Engineer: The target is a bacterial four helix bundle protein: MKLDEFGALIKANELFDLVVEDILALERSFGIRRLADQQVGTADFIAANIEEGYGRGSQRVYAQFLIIARGSAQETKGPYGRMKHWFSAEKIEARQSLCDEIIGILTATITTLKSK

The starting antibody Fv, numbered sequentially along each chain, is: VH: EVQLVESGGGLVQPGGSLRLSCAASGFTLGDQEMNWVRQAPGKGLEWVGEIDTILGGTTTHYAESVKGRFTISRDDSKNSLYLQMNSLKTEDTAVYYCARGTIDIDDGSTVDERLDPWGQGTTVTVSS VL: DIVMTQTPLSLSVTPGQPASISCKSSQSLLFDDGNTNLNWVLQKPGQSPQRLIYEVSNRDSGVPDRFSGSGSGTDFTLKISRVEAEDVGVYYCMQLYGDTTFGQGTKLEIK

Predicted complex (target, then binder):
Amino acid sequence: MKLDEFGALIKANELFDLVVEDILALERSFGIRRLADQQVGTADFIAANIEEGYGRGSQRVYAQFLIIARGSAQETKGPYGRMKHWFSAEKIEARQSLCDEIIGILTATITTLKSK
Amino acid sequence: EVQLVESGGGLVQPGGSLRLSCAASGFTLGDQEMNWVRQAPGKGLEWVGEIDTILGGTTTHYAESVKGRFTISRDDSKNSLYLQMNSLKTEDTAVYYCARGTIDIDDGSTVDERLDPWGQGTTVTVSS
Amino acid sequence: DIVMTQTPLSLSVTPGQPASISCKSSQSLLFDDGNTNLNWVLQKPGQSPQRLIYEVSNRDSGVPDRFSGSGSGTDFTLKISRVEAEDVGVYYCMQLYGDTTFGQGTKLEIK
């Protein structure tokens, strides 16, 4: 399996595109610019850490970077719950659900590496 | 019970080649992280290299001192790890060990890493 | 490769006295989540290496509490509060942050 076929990375890139769309929709919105900038960063770190861990080429370092990537997914998920003044409940749930899918894949992958 | 047994050591001249074997029993070598570590006479442990698996793909890494000269491989049908040593130098004289790398992840957050088990070693002497 | 430098390379200690071994890495072993993959292992005469300390300061199961590890980033220390005869052997620090590397080893002897 190539890295670009890894489900967590595919979904992390999808999430990033959606976060960018959400942030562009907030352009000129009062009071959210700092949170929006942080959201783009934490979403990007999911993919970035998966890529760094894979590039290092050992299972133990890979596991470490997947744990970090999962933390970034949690940090992306949390702030969406505080964006109810800017986004519909349906969009917030969709974004948080996608974060949960990423967390689930990363957790399963980490567990597989542990059992070796 | 989990065991590793090295073989294939011997006396070889500088510039020569030698292939070491490491037979695993009590576990499937498969996609496990496997390491070669050597200990020169009167010296400490030196990591030689590893073979590992990421997303079903085989990866290898080597110490700078052996890169380009040594190749690690494995044969799943024989449950065995190999070290092909080419262009041998007198400084490659050592006891060579294979060791399994294991990962334990406490509560899904702390990576605990160890080399266990180790084989008993096989001696390589590179001398004119 | 990450270079691990141990000092001293040899210790001769009277039983009951403390011992301290330093290990320095050529780069930080700290991950962004605070994990530091620095272990201490002991190779007793005629035996394969056995882990004593993992993640800088955690004693492995069955390791006496007279052994303690400390440090951060690039500087690490193993201390034995009271050396006993069974503690003889060669102590290595090892890092698992990148490709595995060992310190040169510190031979502990009883005098």

Analyst: Every structure and binding outcome here comes from prediction, not measurement.

Engineer: What happens to binding when the antibody carries heavy L55S?

Analyst: It probably deteriorates. Heavy Leu55, in CDR-H2, nestles against target Met1, Leu3, Phe6, Tyr54 and Tyr62. The variant has no reliable pose, but serine is presumably too small and polar for this hydrophobic patch.

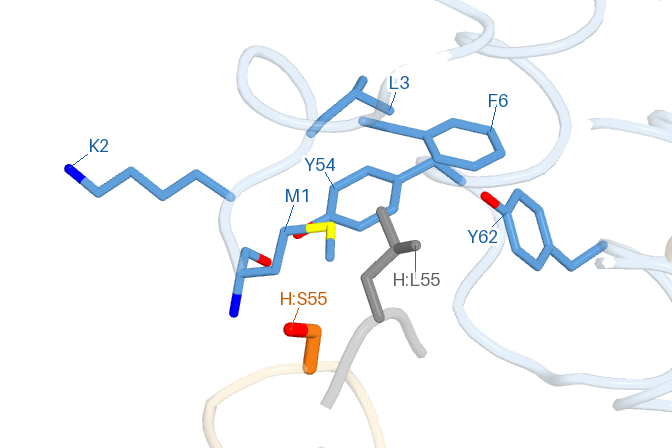
Heavy L55S is overlaid on the parent pose near target Met1, Leu3 and Phe6, with the old side chain gray, the new one orange and target residues blue. The close-ups each come from a single predicted structure, whose polar contacts are dashed; only those that persist from model to model count as bonds in the text.

Engineer: Does light F31N strengthen or weaken the complex?

Analyst: It is predicted to weaken it greatly. Light Phe31, in CDR-L1, lies against target Gln64, Phe65 and Ile68. No dependable structure emerges with asparagine, which likely cannot replace the ring's broad nonpolar face on that helix.

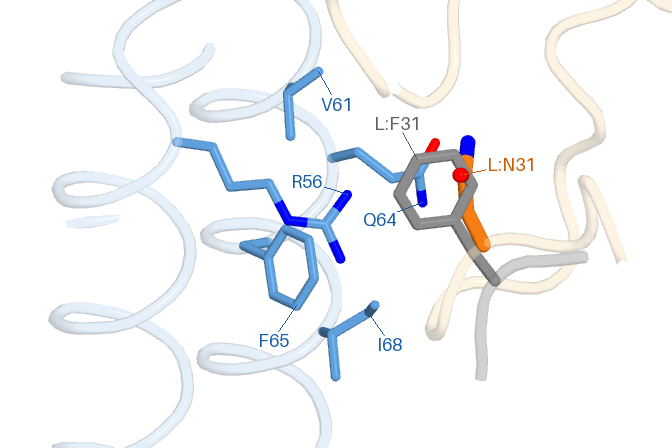
Light F31N is overlaid on the parent pose near target Gln64, Phe65 and Ile68.

Engineer: Is light D99I an improvement or a regression over the parent sequence?

Analyst: A large predicted regression. Light Asp99, in CDR-L3, only grazes target Arg60, and the variant's placement is uncertain. Losing negative charge near the arginine may matter, but so faint a contact explains little.

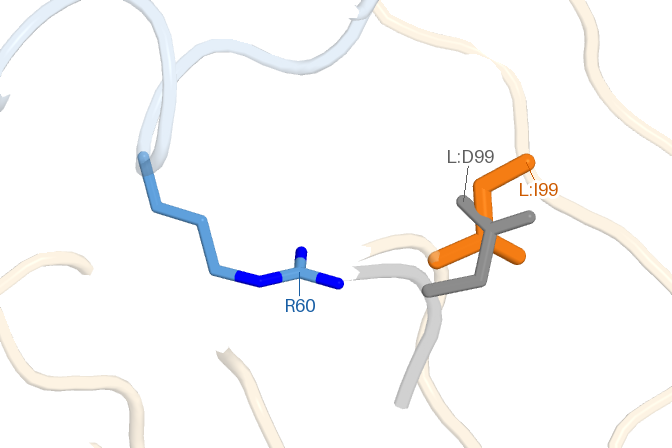
Light D99I is shown with target Arg60.

Engineer: Any binding penalty from light N37Y?

Analyst: Yes, a severe one is expected. Light Asn37, in CDR-L1, has no consistent target contact and the variant has no trustworthy pose, so contacts leave this unexplained.

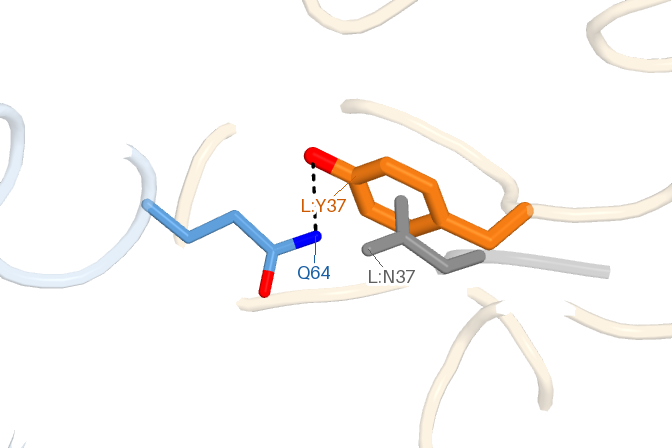
Light N37Y is shown with target Gln64.

Engineer: How does heavy E33W alter the interaction?

Analyst: The modelled interaction is sharply diminished. Heavy Glu33, in CDR-H1, forms a salt bridge with target Arg60. Tryptophan cannot be placed with confidence, but it removes that charge and may crowd the site.

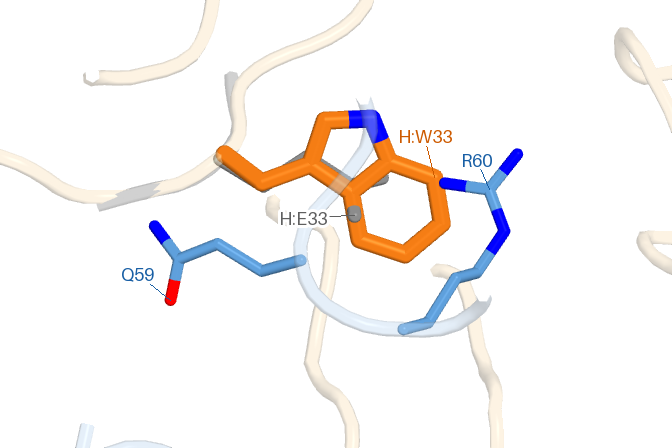
Heavy E33W is overlaid on the parent pose near target Gln59 and Arg60.

Engineer: What happens to binding with heavy G108E?

Analyst: It probably improves, and this variant becomes the parent sequence. Heavy Gly108, in CDR-H3, hydrogen-bonds through its backbone to target Arg70, whereas glutamate only brushes that residue. Elsewhere, target Gln59 gains a hydrogen bond with the heavy Glu33 backbone and loses one with heavy Asp52. Attraction to the arginine may help, though the contacts give no clear reason.

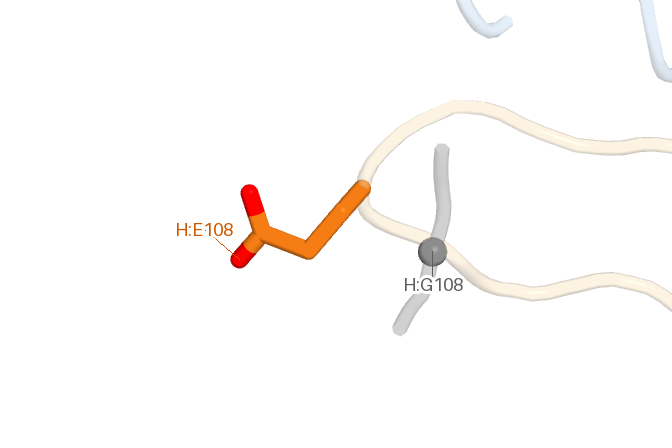
Heavy G108E is shown with the previous binder overlaid on the new pose and no target residue near enough to draw.

Engineer: Does light D33N strengthen or weaken the complex?

Analyst: It strengthens it in the prediction, so the mutation is kept. Both residues at this CDR-L1 position hydrogen-bond to target Gln64 and rest against target Ile68. Since the contacts are unchanged, a neutral amide may simply be easier than a charge to bury beside isoleucine.

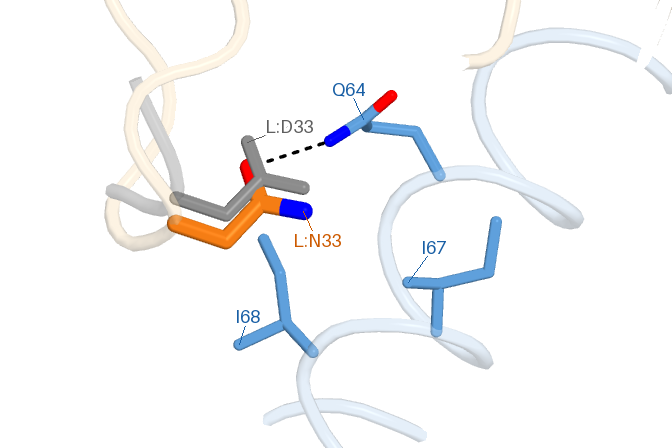
Light D33N is shown with target Gln64, Ile67 and Ile68.

Engineer: Is heavy I103S an improvement or a regression?

Analyst: A steep regression in computed binding. Heavy Ile103, in CDR-H3, presses against target Gln59 and Arg60 while its backbone hydrogen-bonds to target Ser115. The variant yields no reliable pose. Serine could offer the same backbone bonds, so the missing nonpolar bulk is the likelier cause.

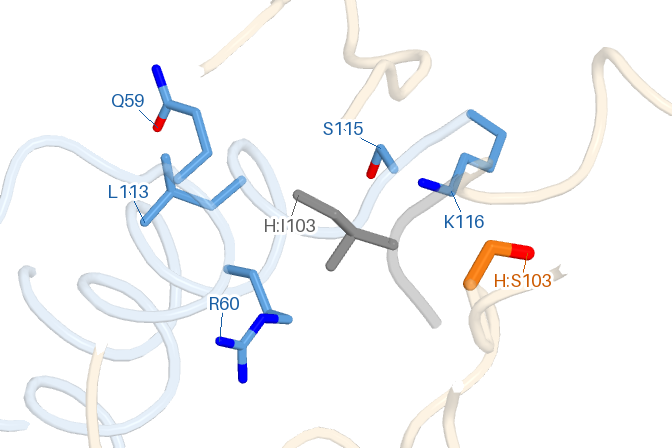
Heavy I103S is shown with target Gln59, Arg60 and Ser115.

Engineer: Any binding penalty from heavy E113F?

Analyst: None; it's a predicted bonus, and it joins the parent sequence. Heavy Glu113, in CDR-H3, lies against target Arg60 and by now forms a salt bridge with it. Phenylalanine keeps only the packing, perhaps covering the arginine better while heavy Glu33 and Glu50 balance its charge. Gains elsewhere include a hydrogen bond from heavy Glu50 to target Ser58 and a salt bridge from heavy Asp104 to target Lys114, although heavy Leu55 loses touch with target Tyr62.

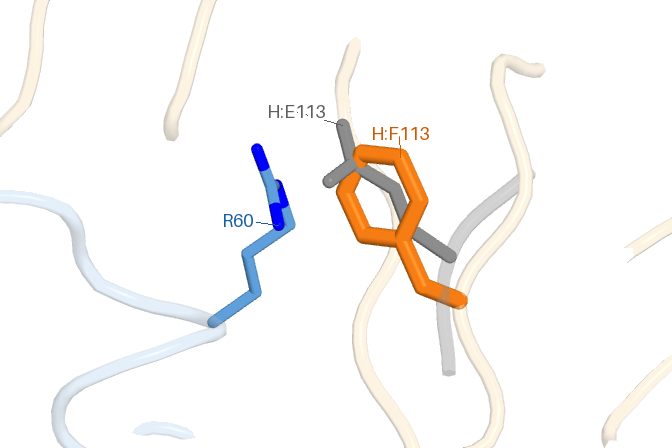
Heavy E113F is shown with target Arg60.

Engineer: How does heavy E33Y alter the interaction?

Analyst: The predicted interaction is greatly diminished. Heavy Glu33's salt bridge to target Arg60 and backbone bond to target Gln59 give way to a hydrogen bond with the target Leu113 backbone. Heavy Asp31 also loses its bond to target Gln59. Together with the tryptophan variant, this suggests the position needs an acid rather than a large ring.

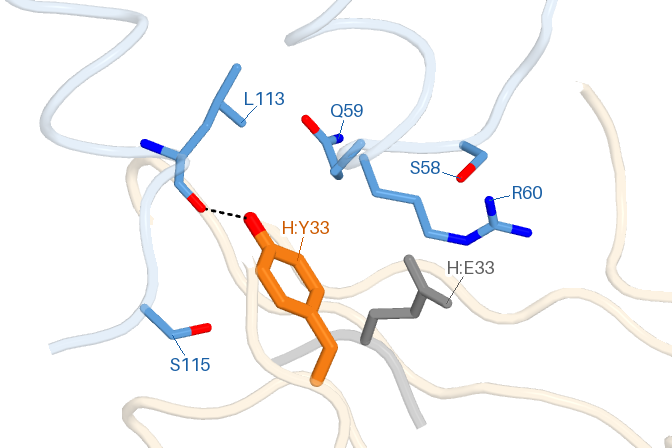
Heavy E33Y is shown with target Gln59, Arg60 and Leu113.

Engineer: What happens to binding with light Y97P?

Analyst: It probably deteriorates a great deal. Light Tyr97, in CDR-L3, hydrogen-bonds through its backbone to target Arg56, while proline merely skims target Arg56 and Val61. Heavy Glu33, Glu50 and His61 lose hydrogen bonds too, so proline may reshape the loop and shift the wider fit.

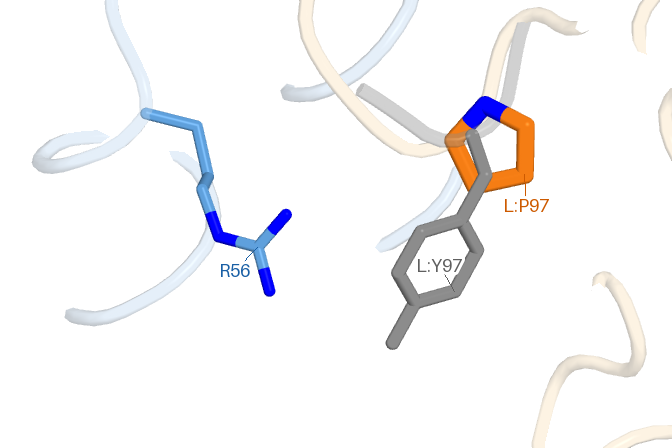
Light Y97P is shown with target Arg56.

Engineer: Does heavy D31N strengthen or weaken the complex?

Analyst: Neither, as modelled, so the parent sequence keeps aspartate. Both residues at this CDR-H1 position bond to target Gln59 through the backbone, which may be why the charge matters little.

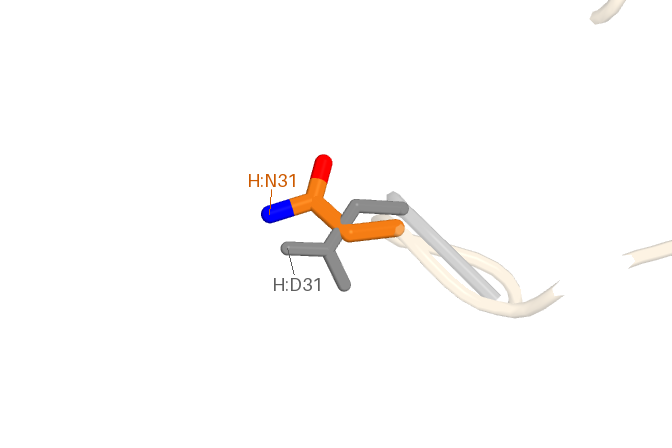
Heavy D31N is shown with no target residue near enough to draw.

Engineer: Is heavy L55E an improvement or a regression?

Analyst: A major predicted regression. Glutamate keeps leucine's backbone bond to target Met1 and adds a hydrogen bond to target Tyr62, but gives up target Leu3 and Phe6. Heavy Glu50 also loses its salt bridge to target Arg60. A charge seems poorly suited to the hydrophobic patch.

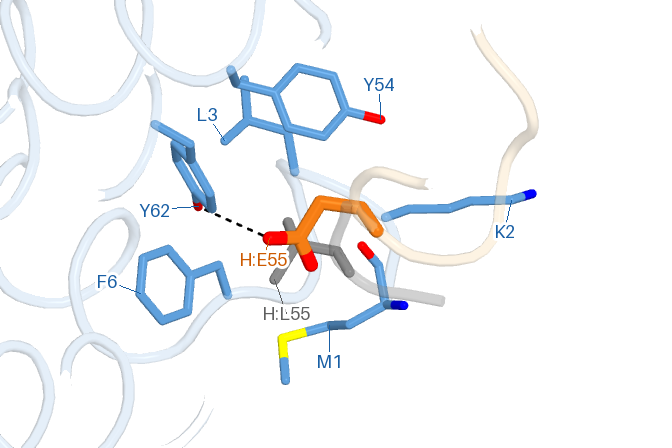
Heavy L55E is shown with target Met1, Leu3, Phe6 and Tyr62.

Engineer: Any binding penalty from light G98Y?

Analyst: Yes, a penalty is predicted. Tyrosine retains this CDR-L3 glycine's backbone bond to target Arg60, adds hydrogen bonds to target Glu52 and Arg56, and leans on target Arg56 and Phe65. Those gains don't explain the decline; the loop may prefer glycine's backbone freedom.

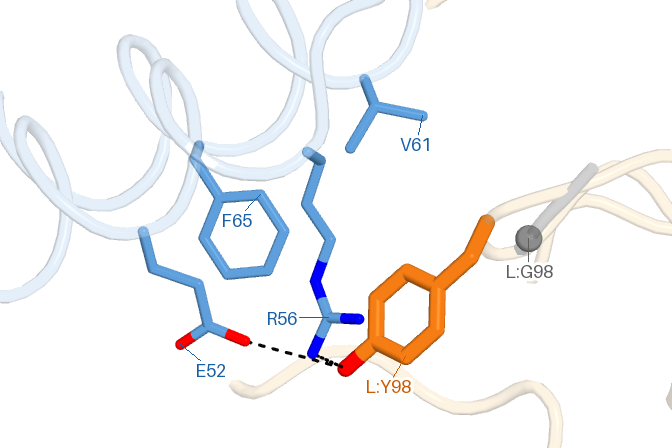
Light G98Y is shown with target Glu52, Arg56 and Phe65.

Engineer: How does light F31S alter the interaction?

Analyst: The computed interaction is strongly diminished. The ring's packing against target Gln64, Phe65 and Ile68 disappears, and serine makes no lasting contact. Light Asn35 also loses its hydrogen bond to target Gln64. As with asparagine, a small polar residue apparently leaves this surface uncovered.

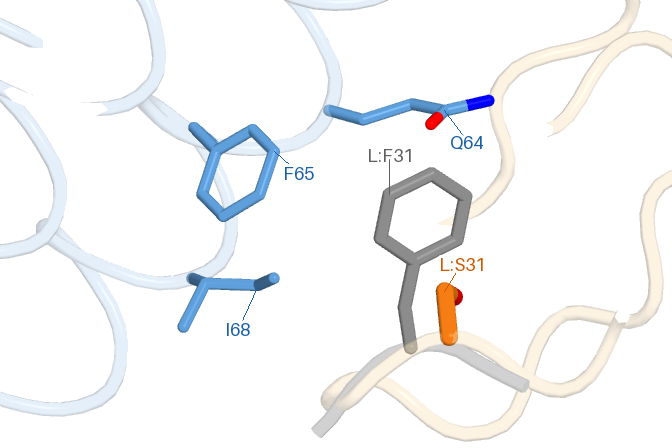
Light F31S is shown with target Gln64, Phe65 and Ile68.

Engineer: What happens to binding with heavy L55F?

Analyst: It probably deteriorates severely. Phenylalanine keeps the contacts with target Met1 and Tyr54 and reaches target Tyr62, yet loses target Leu3 and Phe6, as glutamate does. With serine also faring worse, leucine's size and branched shape seem to matter alongside its hydrophobicity.

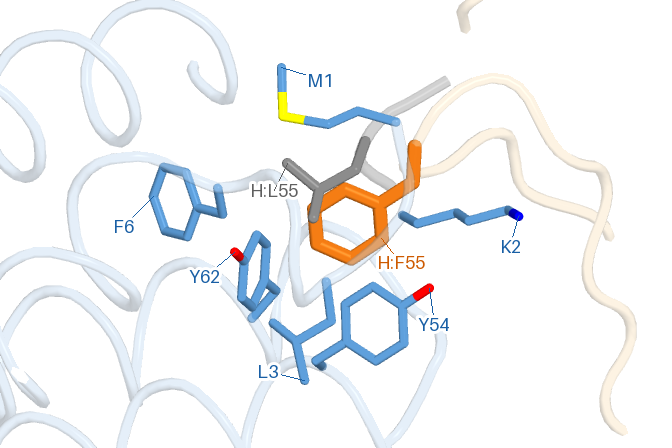
Heavy L55F is shown with target Met1, Leu3, Phe6, Tyr54 and Tyr62.

Engineer: Which variant ranks highest overall?

Analyst: The one carrying heavy G108E + light D33N + heavy E113F, which is predicted to bind far better than the start and has a confidently modelled interface: VH: EVQLVESGGGLVQPGGSLRLSCAASGFTLGDQEMNWVRQAPGKGLEWVGEIDTILGGTTTHYAESVKGRFTISRDDSKNSLYLQMNSLKTEDTAVYYCARGTIDIDDESTVDFRLDPWGQGTTVTVSS VL: DIVMTQTPLSLSVTPGQPASISCKSSQSLLFDNGNTNLNWVLQKPGQSPQRLIYEVSNRDSGVPDRFSGSGSGTDFTLKISRVEAEDVGVYYCMQLYGDTTFGQGTKLEIK

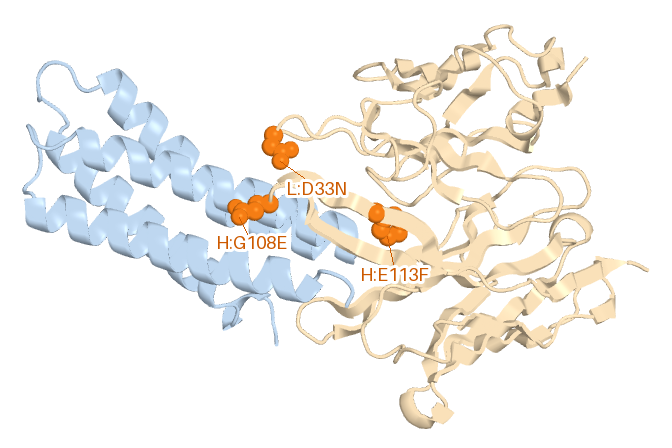
The final complex is shown with the target pale blue, the binder pale orange and side chains that differ from the start as orange spheres.

Engineer: What does this target want from a binder?

Analyst: The predictions favor surrounding target Arg60 with acids at heavy 33 and 50, nonpolar bulk at heavy 103 and phenylalanine at heavy 113. They also favor leucine at heavy 55 against target Leu3 and Phe6, and an aromatic ring at light 31 against target Phe65 and Ile68. A neutral amide suits light 33, and glutamate suits heavy 108, near target Arg70.

They disfavor small polar residues at heavy 55, heavy 103 and light 31, glutamate or phenylalanine at heavy 55, and large rings at heavy 33 or light 37. Light Tyr97, Gly98 and Asp99 appear best retained, even when a replacement offers more contacts.